# Reading an antibody interface with Vibrio UPF0231 protein DLR70_12980

A glutamate sits where a loop runs into a strand, within reach of both antibody chains. It belongs to our target, the UPF0231 protein DLR70_12980 from Vibrio, against which we rank a series of antibody Fv variants. Every structure and outcome here is a computed prediction, with no binding experiment behind it.

Target: MEFEFIKNTLLGEYAVRCNMEHQIVGRWLQEEIGQDLDKLNQVLVLIDKAEQSPAQEFLWTGREISLLVQGDEITVQDNALAYESEHELETDFALYDSESIAACGREDFVALLTQWQSFIQNQGRL

Starting design: VH: EVQLVQSGAEVKKPGSSVKVSCKASGGTFSDYAISWVRQAPGQGLEWMGVIALLNGFTNYAQKFQGRVTITADESTSTAYMELSSLRSEDTAVYYCARGDQYAVSGGFDYWGQGTLVTVSS VL: NFMLTQPHSVSESPGKTVTISCTRSSGKKKIKDVQWYQQRPGSAPTTVIYENDKRPSGVPDRFSGSIDSSSNSASLTISGLKTEDEADYYCQSFDAKLRRYVFGGGTKLTVL

Folding the sequences together gives this model.
């Protein structure tokens, strides 16, 4: 997973750009977490709990985009996908539209979150 | 001791709204999620929706989207379910049920006693 | 939506063993993360099994749960049946994609 952090000084906003297969991950981070470091820490705690209880599924509910965490896999999913799919989705996550759903490993996701935290705490300085 | 205590039975007319309360005691309120589940007479259990108590975000069953509103008040440790535009088929016992804030695989560990809502003209 | 299918009713004699099935409807996804609730007449449900096979504190060890991946089903097994076990039993699972809980239709257990 590749990502770039951007400070928009005109709008006072921080943005995230991810590679094509992880676009929703960048959206989730920018829109659901933003600069709220308490919320970011809640997600880090959740991921740690999931590692310690690998058989359990964990759900972090966002306003528009949610996380499902099980073991070392994190699925980032647009909430609208639940309403569009009157049909069961195929179970192969490799076939998903990266604008609506993406999966990544725990280590990559934690690295994203910890680097975002550092970026925000340094006021967008690299 | 964990307890979920619900408000008393209600009789409503079609087209009105009902708001049922669920007071939670025991544990830290924001560690949990509260689901609402109903049971029509002689029928099975039907999940309506959930509120995650830490951030207040909700998810509703599609059948109830637009008619149900689930809220919570941390200061009173109370969750609420409001169902609008009531119909006779909304006559049911309404339960609140507690689950972990995040761990959805375990379902519900405690249930309220239920609130009978009767919708009749 | 997936569905959880349970037999409408089962019966067995005191002291015997009964098994209640819960089958996830067709599709590629496997049944997982199953809870079982007991509901006696006029009462709220109570949890007897969570996370496929775990018992809450206070639930007797004669209640057990299992998953059979080949039939895409879960089972609640009650050994040493007692008359107080006469109740409705519901299985439940979580649909992570739709972010909703799904209940089975319920099974009436009669202890004759």
């Amino acid at each position: 997973m590749e990502f770039e952090f951007i400070k928009n000084t005109l709008l006072g906003e921080y943005a995230v750009r991810c590679n094509m297969e992880h676009q929703i991950v960048g959206r989730w981070l920018q829109e659901e977490i933003g600069q709220d470091l308490d919320k970011l820490n809640q997600v880090l705690v959740l991921i740690d709990k999931a590692e310690q209880s690998p058989a359990q599924e964990f759900l972090w509910t966002g306003r528009e985009i949610s996380l499902l965490v099980q073991g070392d896999e994190i699925t980032v999913q647009d909430n609208a996908l639940a309403y569009e799919s009157e049909h069961e989705l195929e179970t192969d996550f490799a076939l998903y539209d990266s604008e609506s759903i993406a999966a990544c490993g725990r280590e990559d996701f934690v690295a994203l979150l910890t680097q975002w935290q550092s970026f925000i705490q340094n006021q967008g300085r690299l | 001791e964990v307890q979920l205590v619900q408000s008393g039975a209600e009789v409503k007319k079609p087209g009105s709204s009902v708001k049922v309360s669920c007071k939670a005691s025991g544990g830290t309120f924001s560690d949990y999620a509260i689901s609402w589940v109903r049971q029509a007479p002689g029928q099975g259990l039907e999940w309506m929706g959930v509120i995650a108590l830490l951030n207040g975000f909700t998810n509703y069953a599609q059948k109830f989207q637009g008619r149900v509103t689930i809220t919570a008040d941390e200061s009173t440790s109370t969750a609420y379910m409001e169902l609008s535009s009531l119909r006779s088929e909304d006559t049911a016992v309404y339960y609140c049920a507690r689950g972990d804030q995040y761990a959805v695989s375990g379902g519900f560990d405690y249930w309220g006693q239920g609130t009978l809502v009767t919708v009749s003209s | 939506n997936f569905m959880l299918t349970q037999p409408h009713s089962v019966s067995e004699s005191p002291g015997k063993t009964v098994t209640i099935s819960c089958t996830r409807s067709s599709g590629k996804k496997k049944i997982k993360d199953v809870q079982w609730y007991q509901q006696r007449p006029g009462s709220a449900p109570t949890t007897v099994i969570y996370e496929n096979d775990k018992r809450p504190s206070g639930v007797p060890d004669r209640f057990s749960g299992s998953i059979d991946s080949s039939s895409n089903s879960a089972s609640l097994t009650i050994s040493g049946l007692k008359t107080e076990d006469e109740a409705d039993y519901y299985c439940q699972s979580f649909d992570a994609k739709l972010r909703r809980y799904v209940f089975g239709g319920g099974t009436k257990l009669t202890v004759l």

Numbering is sequential along each chain and follows no antibody scheme. Binder residues carry the label VH or VL, and unlabelled residues are the target's. Each candidate is made from the best design so far and compared with it.

## 1. VH N55T

In CDR-H2, VH Asn55 hydrogen-bonds to the backbone of target Thr61. What happens with threonine, another small polar residue?

Prediction: The candidate is a poorer predicted binder, and the starting design stays. The complex cannot be modelled reliably, so the new contacts are unknown. Threonine is shorter and branched, and may fail to reach that backbone.

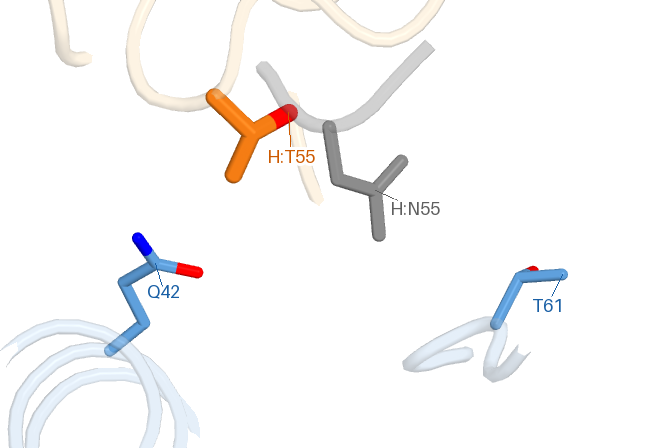
VH N55T near Gln42 and Thr61, with the old side chain gray, the new one orange and target residues blue. Throughout, dashed lines are the polar contacts of just the one model drawn; only those that persist from model to model count as bonds in the text.

## 2. VH N59W and VL K97L

VH Asn59 in CDR-H2 grazes Tyr83, while VL Lys97 in CDR-L3 rests against Leu89 and hydrogen-bonds through its backbone to Gln77. How do hydrophobic replacements fare?

Prediction: The pair is predicted to strengthen binding, and both changes are carried forward. VH Trp59 still only grazes Tyr83, and VL Leu97 lies against target Tyr96. The backbone bond to Gln77 now comes from VL Ala96, and VL Leu98 loosens from Ala82. Burying more nonpolar surface may help, but neither change can be credited alone.

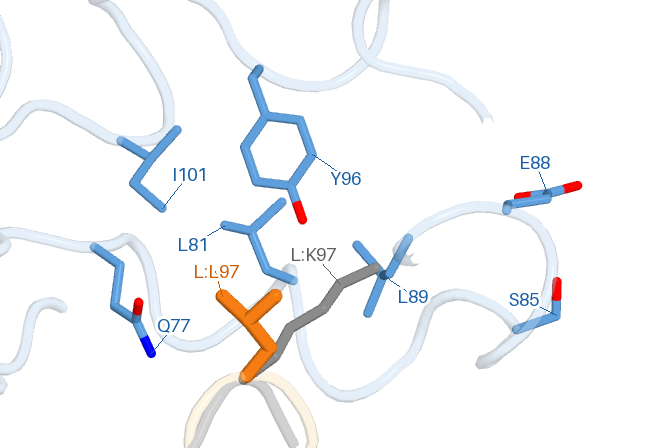
VL K97L with target Gln77, Leu89, Tyr96 and their neighbours.

## 3. VH F57D and VH A103Y

VH Phe57 in CDR-H2 covers the loop residues Thr61, Gly62 and Arg63, and VH Ala103 in CDR-H3 meets Phe58. What follows from removing a ring in one place and adding one in another?

Prediction: The combination is predicted to be neutral and is not kept. VH Asp57 retains only Thr61, while VH Tyr103 reaches Gln56 as well as Phe58. VH Asn55 gains a hydrogen bond to Gln42, and VH Tyr102 meets Phe58. Gains and losses may cancel.

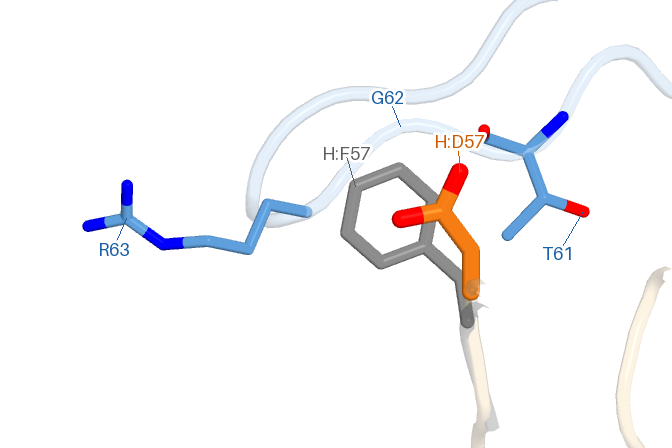
VH F57D beside target Thr61, Gly62 and Arg63.

## 4. VH Y102K

In CDR-H3, VH Tyr102 lies against Leu46 and Trp60 and pairs its backbone with that of Leu59. How does lysine do here?

Prediction: The change is predicted to be deleterious, so tyrosine stays. No trustworthy structure emerges. A flexible, charged side chain is probably a poor substitute for a ring on this hydrophobic patch.

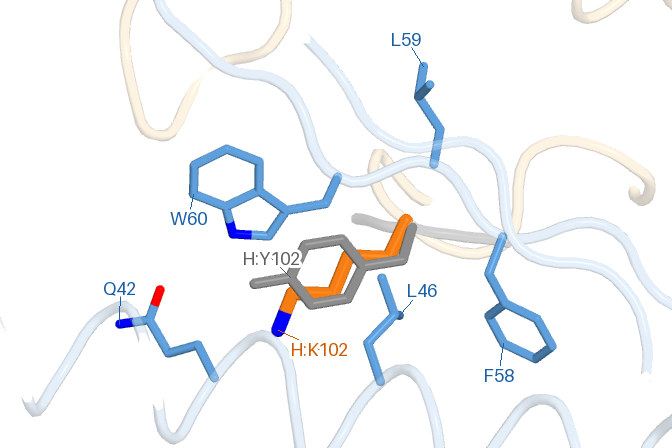
VH Y102K among target Gln42, Leu46, Phe58, Leu59 and Trp60.

## 5. VL K29S and VL K32Q

In CDR-L1, VL Lys29 has no lasting contact with the target, whereas VL Lys32 forms a salt bridge with Glu57, our opening glutamate. What does removing both charges do?

Prediction: This is predicted to weaken binding, and both lysines stay. VL Ser29 remains unengaged, and VL Gln32 merely brushes Gln70. Hydrogen bonds from VL Glu51 to Gln56 and VL Ala96 to Gln77 disappear, although packing is gained at Ala82 and Tyr83. The lost salt bridge is a plausible cause, but the pair does not isolate it.

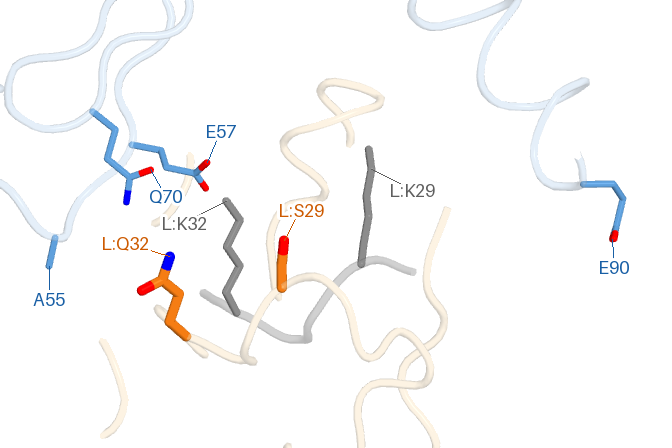
VL K32Q and VL K29S with target Ala55, Glu57, Gln70 and Glu90.

## 6. VL F94I and VL L98W

These CDR-L3 residues touch the target only lightly, VL Phe94 at Leu59 and VL Leu98 at Ala82 and Glu86. What if the first shrinks and the second grows?

Prediction: The candidate is a much poorer predicted binder and is set aside. Its placement on the target is too uncertain for contacts to explain why. Either change might distort the loop.

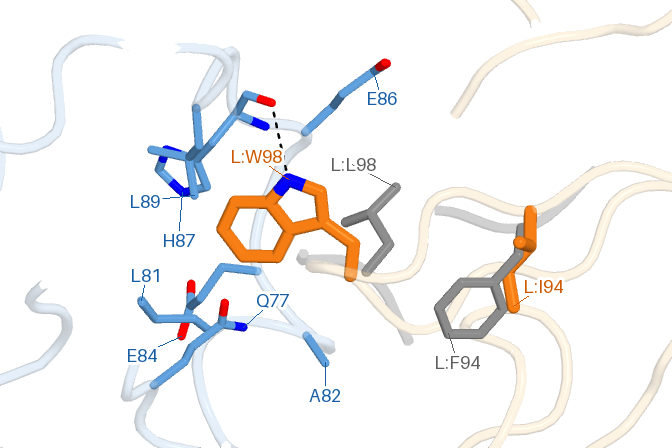
VL L98W and VL F94I with target residues including Leu81, Ala82 and Glu86.

## 7. VH V104K

VH Val104 in CDR-H3 sits against Glu57 and Leu59, and its backbone bonds to that of Glu57. What do we expect from a lysine beside this glutamate?

Prediction: The change is predicted to weaken binding greatly, and valine stays. There is no dependable model of the complex. Valine favors an extended backbone and suits Leu59, which probably matters more than having an opposite charge nearby.

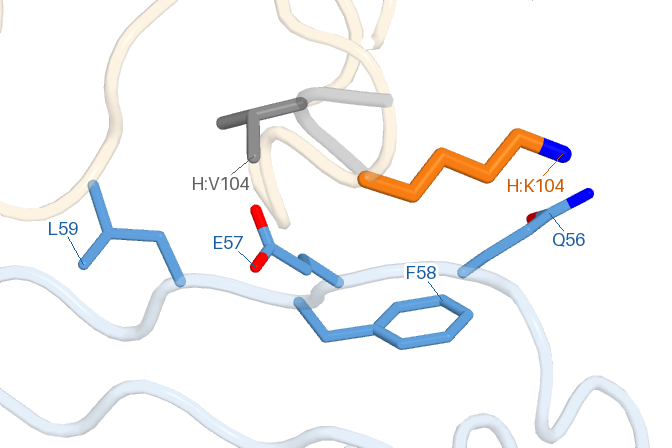
VH V104K alongside target Gln56, Glu57, Phe58 and Leu59.

## 8. VH A52Y

VH Ala52 in CDR-H2 makes no consistent contact with the target. What does a much larger side chain do there?

Prediction: The candidate is a far better predicted binder and becomes the best design so far. VH Tyr52 settles against Leu59 and Thr61, apparently filling space that alanine leaves empty. VH Asn55 adds a hydrogen bond to Thr61, VH Trp59 closes on Tyr83, and VH Ser105 pairs backbones with Glu57, though VL Ala96 loses its bond to Gln77. The ring may help seat the neighbouring loops too.

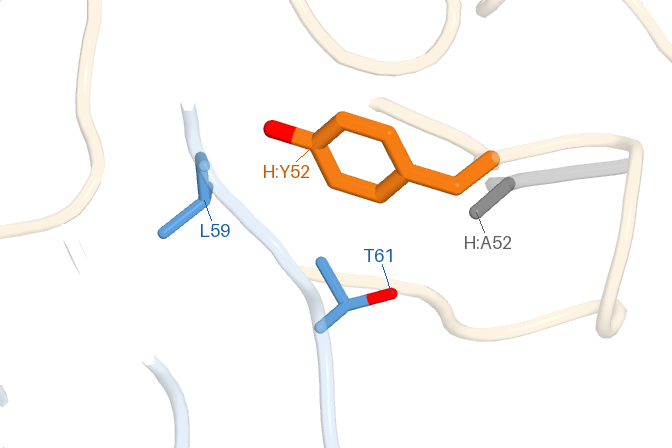
VH A52Y with target Leu59 and Thr61.

## 9. VL L97F

VL Leu97 now hydrogen-bonds to Gln77 through its backbone. How does an aromatic side chain compare at this CDR-L3 position?

Prediction: The change is predicted to be neutral, so leucine remains. VL Phe97 keeps the bond and contacts Gln77, Leu81, Glu90, Tyr96 and Ile101. However, VL Asp95 approaches the like-charged Glu90, and VH Ser105 loses its backbone pairing with Glu57. These costs may offset the extra packing.

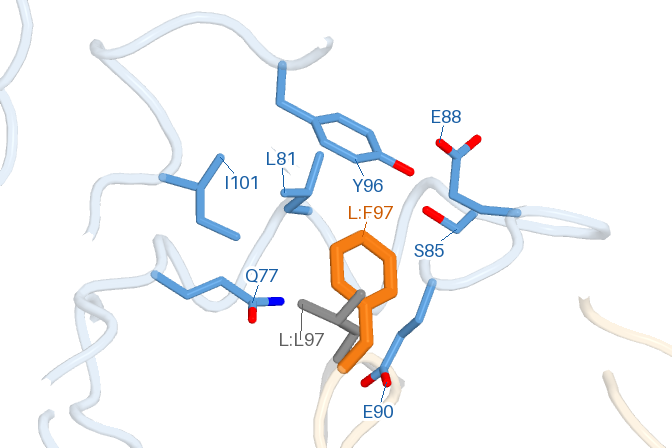
VL L97F with target residues including Gln77, Leu81, Glu90, Tyr96 and Ile101.

## 10. VH W59M and VH S105K

VH Trp59 rests on the helical residues Asn79, Ala82 and Tyr83. VH Ser105 in CDR-H3 fits against Gln56 and Glu57, bonding to the Glu57 backbone through its own backbone and its hydroxyl. How do long, flexible replacements fare?

Prediction: Together they are predicted to be strongly deleterious, and neither is kept. No reliable bound arrangement is found. Losing the broad ring, losing the hydroxyl or crowding the target loop could each contribute.

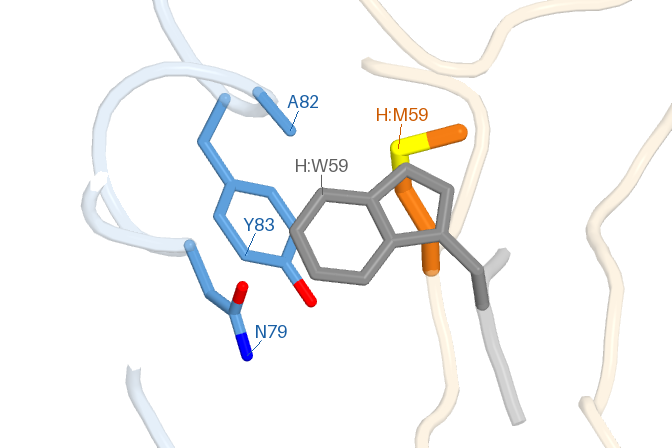
VH W59M facing target Asn79, Ala82 and Tyr83.

## 11. VH W59N and VH A103L

VH Trp59, on that same helical patch, returns to asparagine, while VH Ala103, against Phe58, grows to leucine. What is the net effect?

Prediction: The result is a poorer predicted binder, which is dropped. VH Asn59 hydrogen-bonds to Tyr83, VH Leu103 contacts Gln56 and Phe58, and VL Arg100 bonds to the Ala82 backbone. These additions may not repay the lost ring packing, although the leucine could also be responsible.

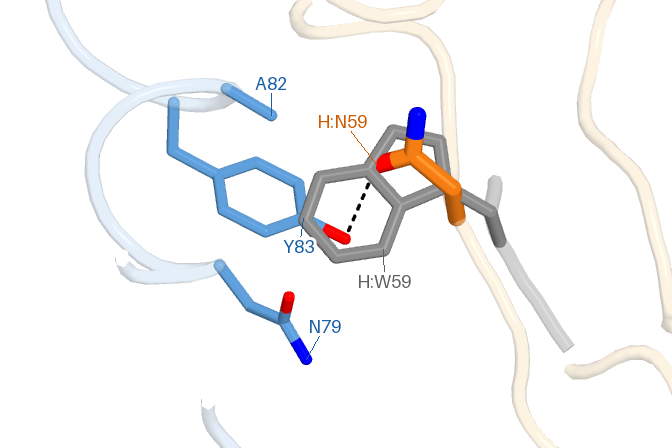
VH W59N with target Asn79, Ala82 and Tyr83.

## 12. VH S105A

VH Ser105 lies against Gln56 and Glu57 and hydrogen-bonds to the latter's backbone. What happens when only its hydroxyl is removed?

Prediction: This is predicted to weaken binding sharply, so serine stays. VH Ala105 still touches Glu57, but the hydrogen bonds and the Gln56 contact are gone. Elsewhere, Glu90 gains a salt bridge with VL Arg24 and a like-charged neighbour in VL Asp95. The hydroxyl probably holds CDR-H3 in position for backbone pairing.

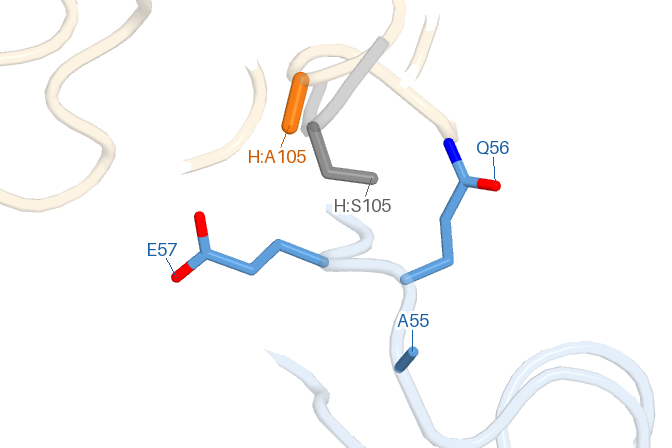
VH S105A beside target Ala55, Gln56 and Glu57.

## 13. VH F57I

In the best design so far, VH Phe57 leans on Thr61. What does a branched aliphatic residue do in its place?

Prediction: The change is predicted to be neutral and is not adopted. VH Ile57 covers Thr61, Gly62 and Arg63, and VL Lys28 meets Glu90, while VH Asn55 loses a hydrogen bond to Thr61. This loop does not appear to need an aromatic partner at that position.

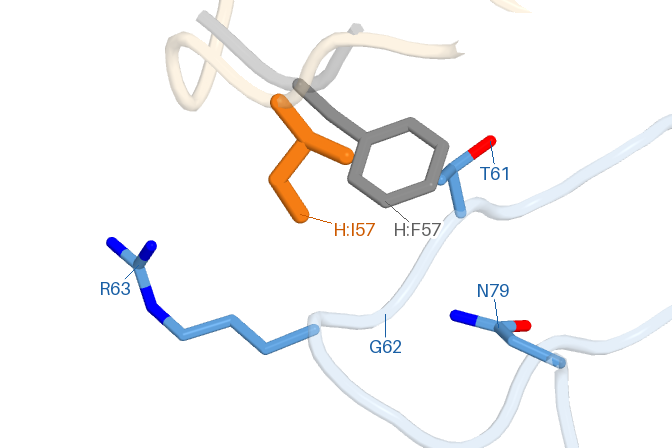
VH F57I with target Thr61, Gly62, Arg63 and Asn79.

## 14. VH L54S and VH W59N

VH Leu54 skims Gln42, and VH Trp59 spans Asn79, Ala82 and Tyr83. What if both CDR-H2 residues become smaller and polar?

Prediction: The candidate is a far poorer predicted binder and is discarded. VH Ser54 has no stable contact and VH Asn59 hardly reaches Ala82, although VL Leu98 and VL Arg99 gain packing on Ala82 and Asn79, respectively. Every candidate that removes VH Trp59 falls back, suggesting that the ring matters, but each also carries a second change.

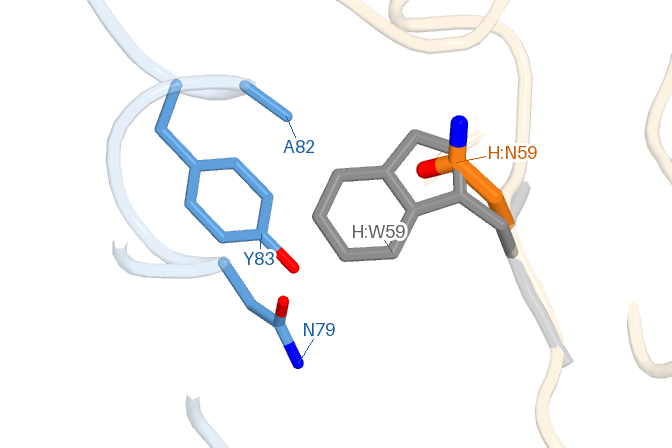
VH W59N opposite target Asn79, Ala82 and Tyr83.

## 15. VL R99L

VL Arg99 in CDR-L3 contacts Leu59 and Ala82 and hydrogen-bonds to Ser66 and Asn79. How does a nonpolar leucine compare?

Prediction: The change is predicted to be beneficial and is carried forward. VL Leu99 nestles against Leu59 and Asn79 without those hydrogen bonds. VL Ala96 regains its backbone bond to Gln77, VL Leu97 meets Ser85, and VL Leu98 meets Ala82. Partly burying arginine's charge may cost more than its bonds return, and leucine seems to let the loop sit closer.

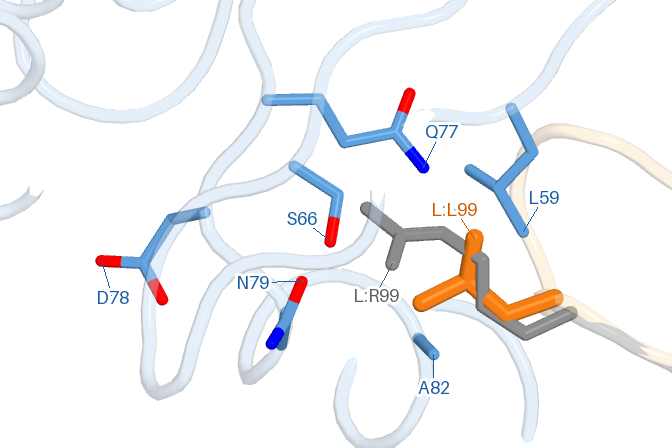
VL R99L among target Leu59, Ser66, Gln77, Asp78, Asn79 and Ala82.

## 16. VH Y102F

VH Tyr102 now rests on Leu46 and keeps its backbone pairing with Leu59. What does removing this CDR-H3 hydroxyl do?

Prediction: It is predicted to be neutral, and tyrosine is retained. VH Phe102 preserves both interactions and also touches Gln42. Taken with the lysine result, this suggests that the hydrophobic ring is the useful part.

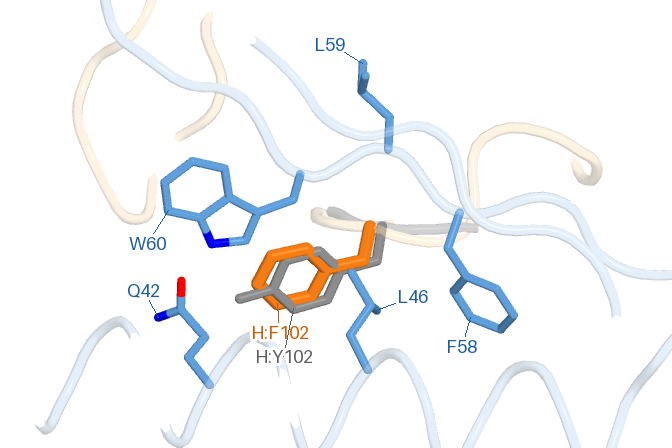
VH Y102F with target Gln42, Leu46, Phe58, Leu59 and Trp60.

## 17. VL F94I

VL Phe94 makes only glancing contact with Leu59 and Leu68. What happens when isoleucine replaces it with no accompanying change?

Prediction: The change is predicted to be strongly deleterious, so phenylalanine stays. VL Ile94 has no persistent target contact. VH Phe57 leaves Gly62, and the backbone bonds from VH Ser105 to Glu57 and VL Ala96 to Gln77 are lost, while VL Arg24, VL Lys28 and VL Lys29 engage Glu88. The ring's own contacts do not explain so large an effect; it may support the binding loops from within.

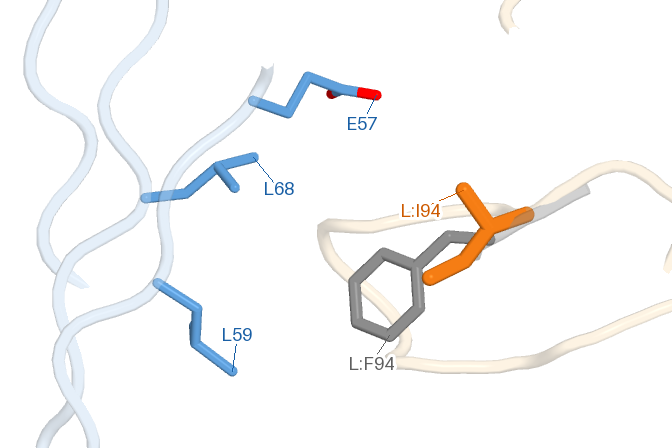
VL F94I near target Glu57, Leu59 and Leu68.

## What this target wants

The best design overall is candidate 15, a far better predicted binder than the start, with a confidently modelled interface. It carries VH A52Y, VH N59W, VL K97L and VL R99L.

Final design: VH: EVQLVQSGAEVKKPGSSVKVSCKASGGTFSDYAISWVRQAPGQGLEWMGVIYLLNGFTWYAQKFQGRVTITADESTSTAYMELSSLRSEDTAVYYCARGDQYAVSGGFDYWGQGTLVTVSS VL: NFMLTQPHSVSESPGKTVTISCTRSSGKKKIKDVQWYQQRPGSAPTTVIYENDKRPSGVPDRFSGSIDSSSNSASLTISGLKTEDEADYYCQSFDALLLRYVFGGGTKLTVL

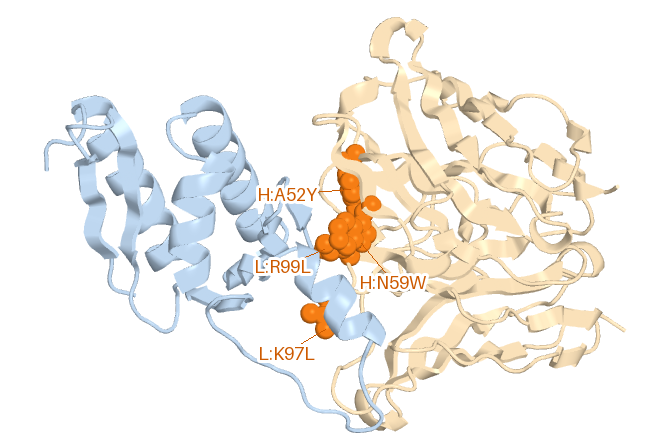
The whole final complex, with the target pale blue, the binder pale orange and side chains that differ from the start as orange spheres.

The predictions favor a CDR-H3 that pairs its backbone with target Glu57 and Leu59, using an aromatic ring at VH 102, a compact hydrophobic valine at VH 104 and a serine hydroxyl at VH 105. Around Leu59 and Thr61, they favor tyrosine at VH 52, a hydrogen-bonding asparagine at VH 55 and leucine over arginine at VL 99, with phenylalanine kept at VL 94. Paired changes give less certain support to tryptophan at VH 59 against the helix and lysine at VL 32 beside Glu57.

There is some latitude at VH 57, which accepts phenylalanine or isoleucine, and at VL 97, which accepts leucine or phenylalanine. The predictions argue against putting lysine at VH 102 or VH 104, removing side-chain hydrogen bonds to the backbone of Glu57 or Thr61, and assuming that a ring with little target contact is free to be replaced.